Researcher: The starting design is a nanobody against a Crp/Fnr family transcription regulator from Alphaproteobacteria.

Target: MAIDALVKPLMNVAIFQGLKPLQITEIARRAERVVYRPGQAIIEEDVDGDAAVLIVSGDAVRISGPGCEGAPREIAQGALLGEMAMLIETQHSSTVIARGSVRALRITRADLHAQMEEDPAVADHFVGKITGRLTRLAQELRTVDATLGGGQENLADATVH

Nanobody: QVQLVESGGGLVQAGGSLRLSCGASGTTSGIHKRGWYRQASGKQRELVASITSDGNIHYADSVKGRFTISRDNAKNTVYLQMNSLKPEDTAVYYCKAQWYSPYTSARYWGQGTQVTVSS

Computed backbone of the complex, before any changes:
């Protein structure tokens, strides 16, 4: 896959929105291109994750996790799976399997952190995205607490919602 | 449909060993992944070890080097060899199977087997 062909799909991913095109290009340059064969796991529920995975093309399905009751859920082209795993140490909350040949881009936590060290604006971007999610969740919990009493859920579950 | 039956739990002194077994019956050809989870009293269930149909293995950090997952495909059985047991390993251990076909997916759980490690 040519790097230029990856810029637009990456720019459309919500957590990357706001990064400059050159910053997106550098993410693509550092990332690993992979092809998953039918039956291979792309991410696995309850396993420590070290990367997010962008689905470039192919037939991938979510077979377990939130919202996956009884039937596989197809994964849209351009979806970024396991996005928190490229940022922090965490476990995946779902399992996604290649049903056919799947072309993907693996964005490892190590590579993204190295880019953040070289370009602090990238680090500021992701801090801003995570902080914004936490602020929004805190506001929602205050609303629930005022009317019903008691929030709960960790922030990772809230962002997967 | 898949049925899972655990065995091998019990009481053991710290430093001891146990081997857990999980037999599967039913439509087992669709099983993608088998795993062991544990739940200590008052805590959330956590993954201990898993093995996929293509042989990929994962361990929780807390058990690496002490526990070994293995399988016998002829018997449709997965095993968890637990060595150098600690009181912190005390929990109910559950077998899990992730089942998949082109038309459906499901999770199957065993009933659990108690492992108690005394100091």
């Amino acid at each position: 896959m040519a790097i230029d062909a990856l810029v637009k799909p990456l720019m459309n991913v919500a957590i990357f929105q706001g990064l400059k095109p050159l910053q997106i290009t550098e993410i693509a340059r550092r990332a690993e291109r992979v092809v998953y064969r039918p039956g291979q796991a792309i991410i696995e529920e309850d396993v420590d994750g070290d990367a997010a995975v962008l689905i470039v093309s192919g037939d991938a399905v979510r077979i377990s996790g939130p919202g996956c009751e009884g039937a596989p859920r197809e994964i849209a082209q351009g979806a970024l799976l396991g996005e928190m795993a490229m940022l922090i140490e965490t476990q995946h909350s779902s399992t996604v399997i290649a049903r056919g040949s799947v072309r993907a881009l693996r964005i490892t936590r190590a590579d993204l952190h190295a880019q953040m060290e070289e370009d602090p604006a990238v680090a500021d971007h992701f801090v801003g995205k995570i902080t914004g999610r936490l602020t929004r969740l805190a506001q929602e919990l205050r609303t629930v607490d005022a009317t019903l009493g008691g929030g709960q859920e960790n922030l990772a579950d809230a962002t997967v919602h | 449909q898949v049925q899972l039956v655990e065995s091998g739990g019990g009481l053991v002194q710290a430093g001891g060993s146990l081997r857990l077994s999980c037999g599967a019956s039913g439509t087992t050809s669709g099983i993608h992944k088998r795993g062991w989870y544990r739940q200590a009293s008052g805590k959330q269930r956590e993954l201990v070890a898993s093995i996929t149909s293509d042989g990929n293995i994962h361990y929780a950090d807390s058990v690496k080097g002490r526990f070994t997952i293995s399988r016998d495909n002829a018997k449709n059985t997965v095993y968890l060899q637990m060595n150098s047991l600690k009181p912190e390993d005390t929990a109910v251990y559950y077998c899990k199977a992730q089942w998949y076909s082109p038309y459906t997916s499901a999770r199957y759980w065993g009933q659990g087997t108690q492992v108690t490690v005394s100091s």

How does it sit?

Modeller: Structures and outcomes here are all computed, with no laboratory measurement behind any verdict. Numbering is sequential along each chain, not by an antibody scheme.

The binder meets an acidic target loop: K33 forms a salt bridge with target E44 and R107 with E45, while framework Y37 and L47 lie against target D46. Binder H58 rests on target V47 and D48, with binder D61 near D48's like charge. CDR3 covers the target strand bearing V61 and I63 and the loop around G70 and P72.

Researcher: The first trial is Y100->F, in CDR3, where the tyrosine packs against target V61, I63 and P72. Is the target predicted to be bound less tightly?

Modeller: Yes, less tightly, and the variant has no reliable pose. Phenylalanine lacks only the hydroxyl, so that group may matter, though the tyrosine shows no hydrogen bond to explain why.

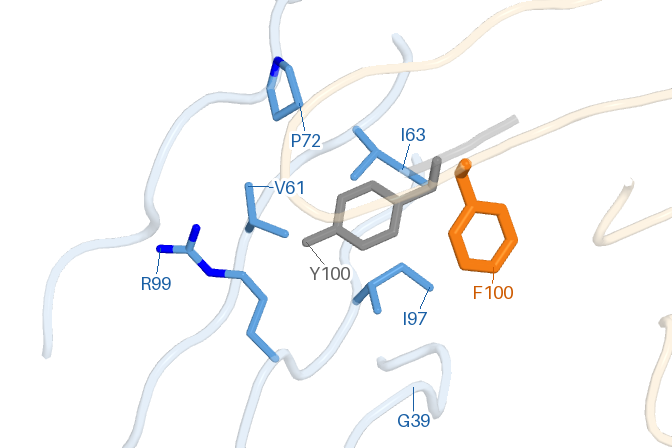
Y100->F near target V61, I63 and P72, with the old side chain gray, the new one orange and target residues blue. These views use one predicted model apiece and draw its polar contacts as dashes; the description keeps to bonds found in a majority of the models.

Researcher: Does Y100->M, at the same hydrophobic patch, make the modelled association less stable?

Modeller: Yes, less stable, again without a dependable pose. Methionine is hydrophobic but flexible, and probably a poor substitute for tyrosine's flat ring and polar tip.

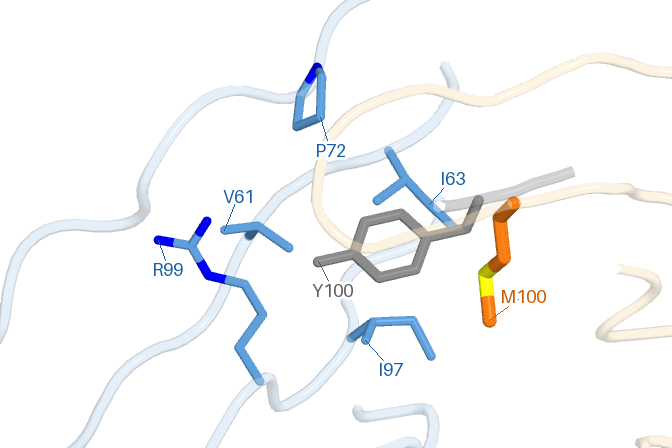
Y100->M beside target V61, I63 and P72.

Researcher: In CDR2, H58 lies against target V47 and D48. Would H58->M be a predicted step backward?

Modeller: Yes, predicted binding worsens, and the binder cannot be placed with confidence. A polar ring may suit this partly charged surface better than a greasy chain.

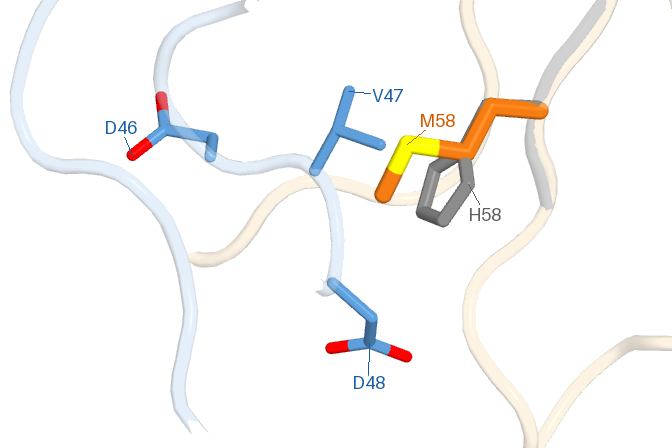
H58->M laid onto the earlier design's pose, by target D46, V47 and D48.

Researcher: T52, also in CDR2, only grazes target E44. What is the predicted effect of T52->W?

Modeller: Improvement, and a large one, making this the best design so far. Tryptophan packs against target A41, E44, T95 and I97 and hydrogen-bonds to E44. Binder S50 also gains a hydrogen bond to E44, while K33 loses one to the target's E45 backbone. The indole likely covers surface that threonine could not reach, while offering a donor to the acid.

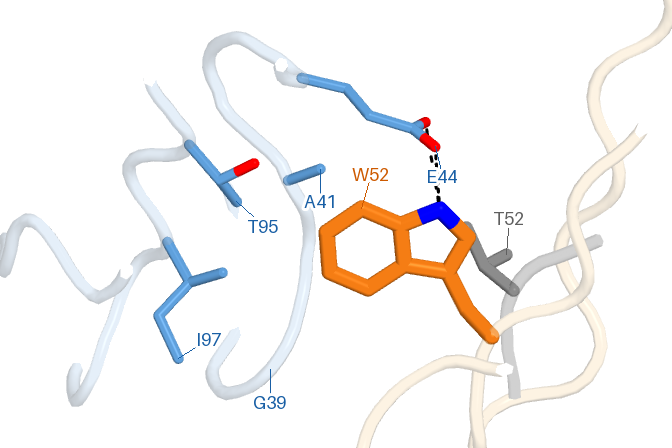
T52->W among target A41, E44, T95 and I97.

Researcher: With W52 kept, the next swap is T104->Y in CDR3, where threonine brushes target G70 and P72. Is looser binding expected?

Modeller: No, tighter binding is expected, and this becomes the best design so far. Tyrosine settles against target G70. Glycine has no side chain, so its backbone probably offers a flat resting place for a ring.

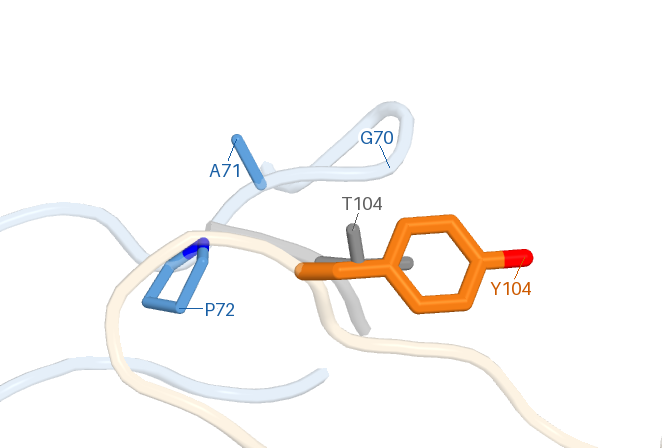
T104->Y by target G70, A71 and P72.

Researcher: Binder K96 and R107, in CDR3, both form salt bridges with target E45. On the design with W52 and Y104, does K96->R/R107->M destabilize the predicted association?

Modeller: No, predicted stability is about the same, and the swaps are not kept. R96 maintains the bridge, while M107 hardly reaches E45. One positive partner may suffice, although the paired swaps could have offsetting effects.

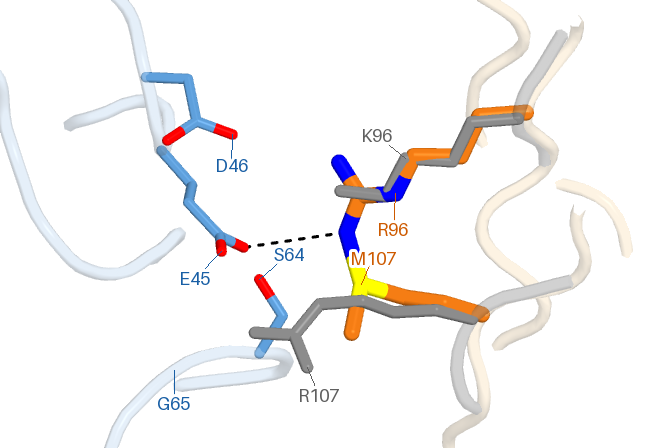
K96->R/R107->M around target E45, D46, S64 and G65.

Researcher: In the best design so far, CDR3's Q98 hydrogen-bonds to the backbone of target I63. Would Q98->E set the binder back in the predictions?

Modeller: Yes, predicted binding worsens sharply. The hydrogen bond is gone, the new negative charge sits near target E45, and binder Y100 loses its packing against target V61, P72 and I97. Glutamate lacks the amide donor, and repulsion probably disturbs the neighbouring contacts as well.

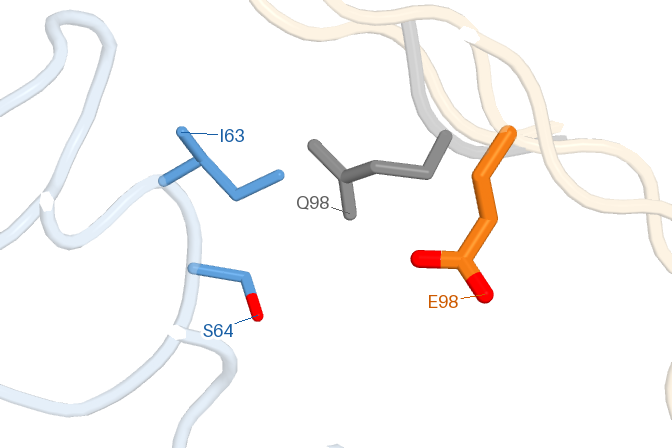
Q98->E next to target I63 and S64.

Researcher: R107->Y replaces the arginine that pairs with target E45. What verdict describes the computed effect on binding?

Modeller: Decline. Tyrosine packs against target S64 and makes no salt bridge. Lost charge may not be the whole reason, since methionine was tolerated here alongside R96. Either that arginine compensated, or the rigid ring fits less well.

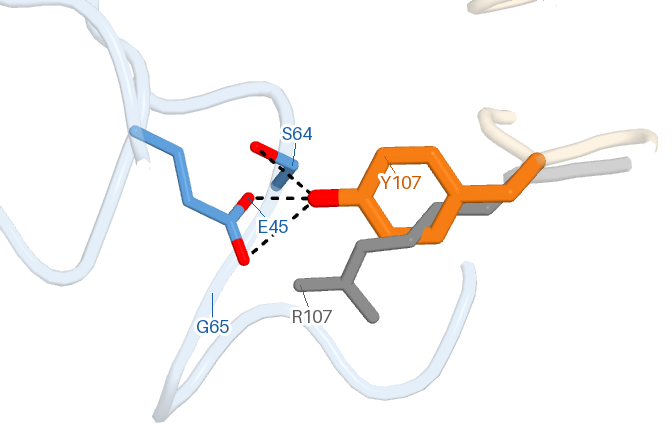
R107->Y near target E45, S64 and G65.

Researcher: Binder Y100 now lies against target I97 as well as V61, I63 and P72. Does Y100->A loosen the predicted grip?

Modeller: Yes, greatly, and no trustworthy pose emerges. A methyl group presumably leaves most of that hydrophobic patch uncovered.

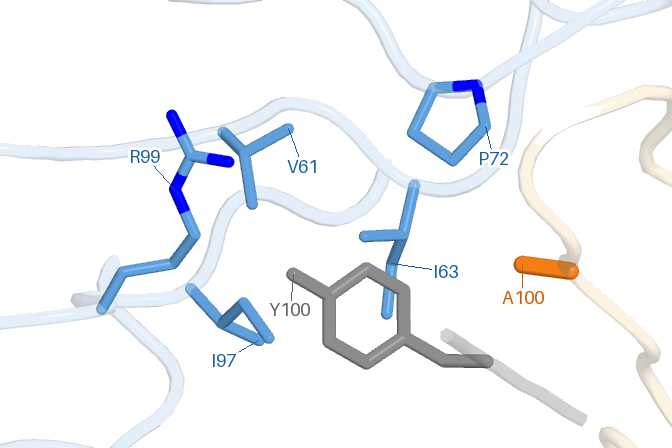
Y100->A facing target V61, I63, P72 and I97.

Researcher: S50, in CDR2, hydrogen-bonds to target E44. Is the modelled complex less stable with S50->N?

Modeller: Yes, much less stable in the model, with the binder's placement uncertain. Asparagine can also donate a hydrogen bond, so the trouble may be its size or geometry where K33 and W52 already converge on that target glutamate.

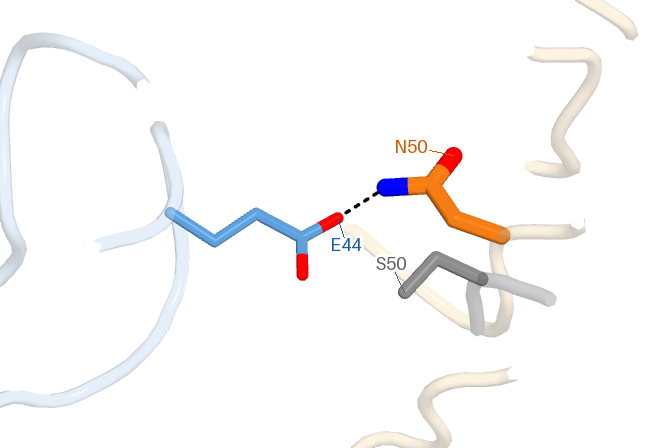
S50->N beside target E44.

Researcher: H32, in CDR1, hydrogen-bonds to the target's G39 backbone and packs against I97, and binder Y100 covers its hydrophobic patch. Would H32->Y/Y100->F be a predicted step backward?

Modeller: Yes, a long one, as predicted. Both new rings pack only against target I63, and binder Q98 loses its backbone hydrogen bond. Binder K96 gains a salt bridge with target D46, and D61 no longer sits near target D48, but these evidently don't compensate. Y100->F was already unfavorable alone, so the share due to H32->Y is unknown.

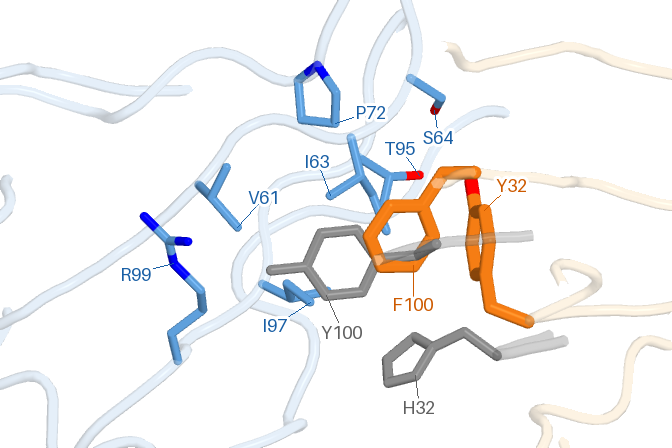
H32->Y/Y100->F near target V61, I63, P72 and I97.

Researcher: S50->D/Y100->L changes the serine bonded to target E44 and the tyrosine on the hydrophobic patch. A verdict on the predicted consequence?

Modeller: Decline, a steep one, with no credible pose. Aspartate could repel target E44, and leucine lacks tyrosine's reach and hydroxyl. Either or both could be responsible.

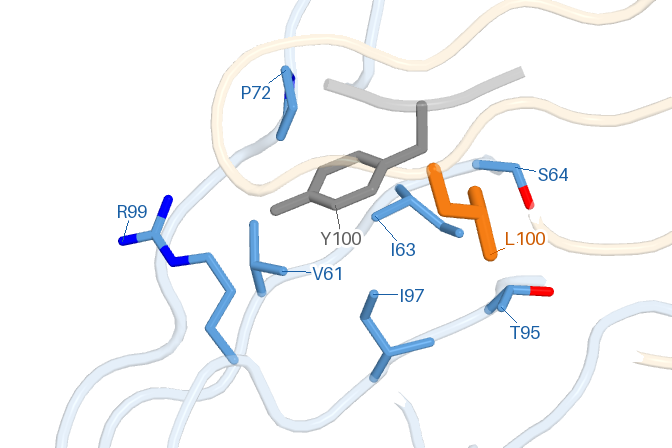
Y100->L, with the variant laid onto the earlier design's pose, by target V61, I63, P72 and I97.

Researcher: S50->K/Y100->V alters those same two contacts. Is the target expected to be held less tightly?

Modeller: Yes, far less tightly, and the predicted pose is unreliable. Lysine complements target E44 in charge but may be too long for serine's place. Valine probably covers too little of the patch, and the two effects can't be separated.

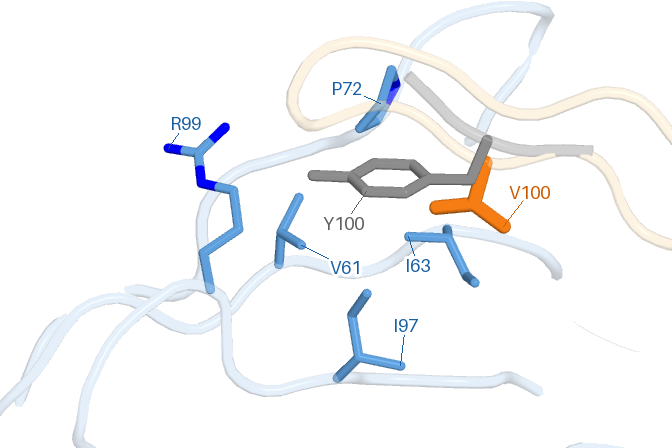
Y100->V, with the variant laid onto the earlier design's pose, facing target V61, I63, P72 and I97.

Researcher: D54, in CDR2, just skims target Q40. Does D54->G/Y100->K, which also replaces the tyrosine on the patch, make the computed association less stable?

Modeller: Yes, much less stable, without a convincing pose. A charge against hydrophobic target residues is a plausible cause, though glycine could also make CDR2 more flexible.

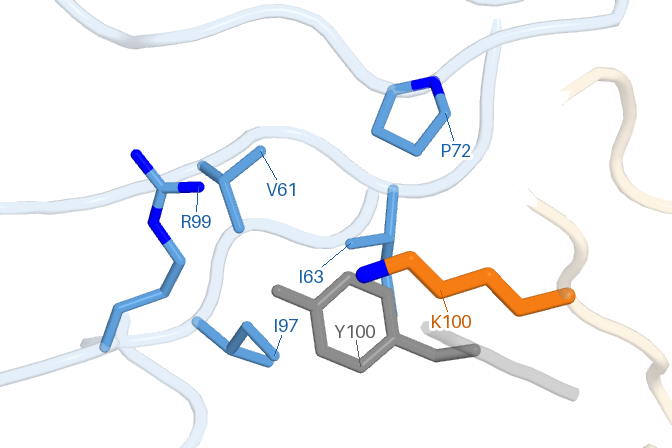
Y100->K near target V61, I63, P72 and I97.

Researcher: Binder Y104 rests on target G70. Would Y104->D be a step backward for predicted binding?

Modeller: Yes, a large one. Aspartate only brushes target G70, A71 and P72, and an added hydrogen bond from binder S105 to the G70 backbone doesn't make up for it. As with threonine, a short polar side chain seems to cover this uncharged loop poorly.

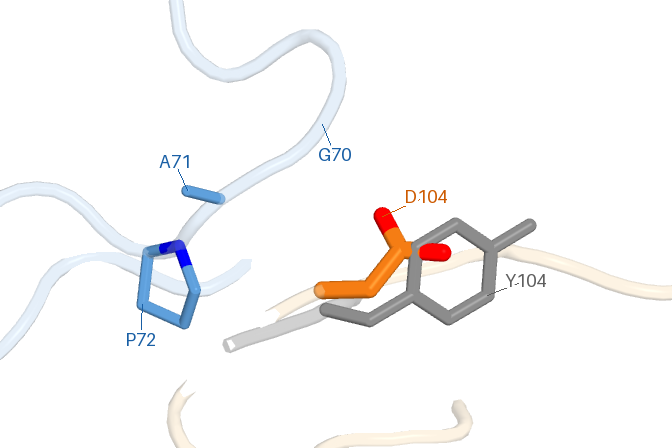
Y104->D by target G70, A71 and P72.

Researcher: In CDR3, Y103 grazes target G70, A71 and P72. S105 packs against target I63 and P72 and hydrogen-bonds to the backbones of I63 and G70. What is predicted for Y103->N/S105->T?

Modeller: Improvement, so both swaps enter the best design so far. T105 keeps serine's contacts and adds packing against target A71, while N103 stays as peripheral as the tyrosine was. Threonine's extra methyl is a plausible reason, but neither swap appears alone, so neither can take the credit.

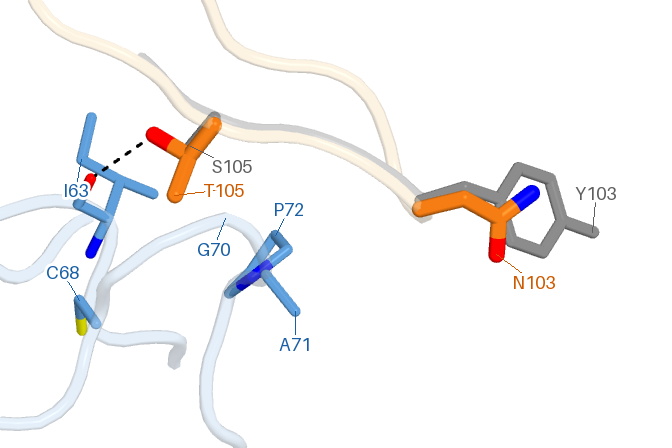
Y103->N/S105->T near target I63, G70, A71 and P72.

Researcher: CDR1's K33 forms a salt bridge with target E44, and binder D54 lightly touches target G39 and Q40. Does K33->R/D54->N weaken predicted binding?

Modeller: No, predicted binding is about equally tight, and the swaps are not kept. R33 retains the bridge, packs against E44 and hydrogen-bonds to the target's E45 backbone, but binder H32 loses its bond to target G39. N54 remains marginal. The gains and the loss may cancel.

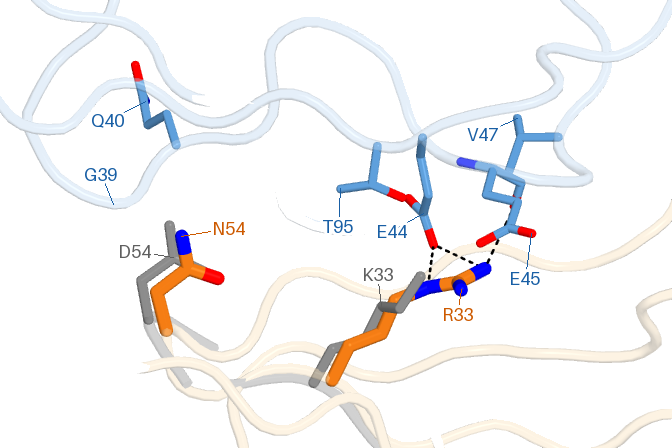
K33->R/D54->N around target G39, Q40, E44 and E45.

Researcher: Which design is best overall?

Modeller: The one carrying T52->W/Y103->N/T104->Y/S105->T. It is predicted to bind far better than the start, with a confidently modelled interface.

Final design: QVQLVESGGGLVQAGGSLRLSCGASGTTSGIHKRGWYRQASGKQRELVASIWSDGNIHYADSVKGRFTISRDNAKNTVYLQMNSLKPEDTAVYYCKAQWYSPNYTARYWGQGTQVTVSS

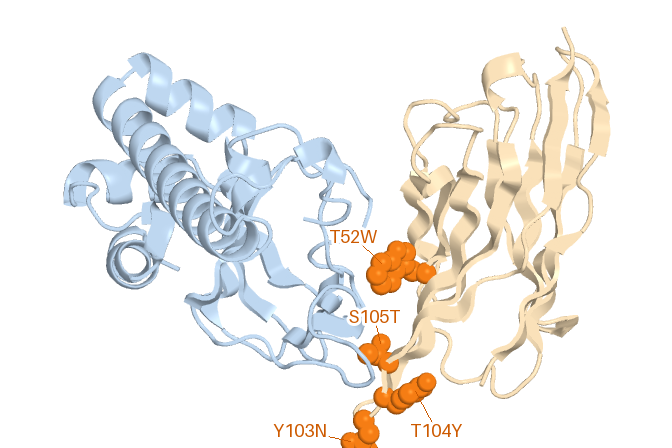
The whole final complex, target pale blue and binder pale orange, with side chains that differ from the start as orange spheres.

Researcher: What does this target want from a binder?

Modeller: The predictions favor aromatic coverage at three binder positions: W52 over target A41, T95 and I97, Y100 on the patch around V61, I63 and P72, and Y104 against G70. At 100 they favor tyrosine specifically, since every variant replacing it fares worse, even with phenylalanine.

Around the acidic loop they favor donors and positive charges: a small serine at 50, tryptophan at 52 and lysine or arginine at 33 for target E44, and a basic residue at 96, with R107, for E45. Binder Y37 and L47 stay against target D46, and histidine is preferred to methionine at 58. Binder H32, Q98 and T105 supply hydrogen bonds to the target's backbone, with T105 favored in combination with N103.

They argue against acids at 98 and 104, a larger side chain at 50, tyrosine at 107 and giving up the tyrosine at 100.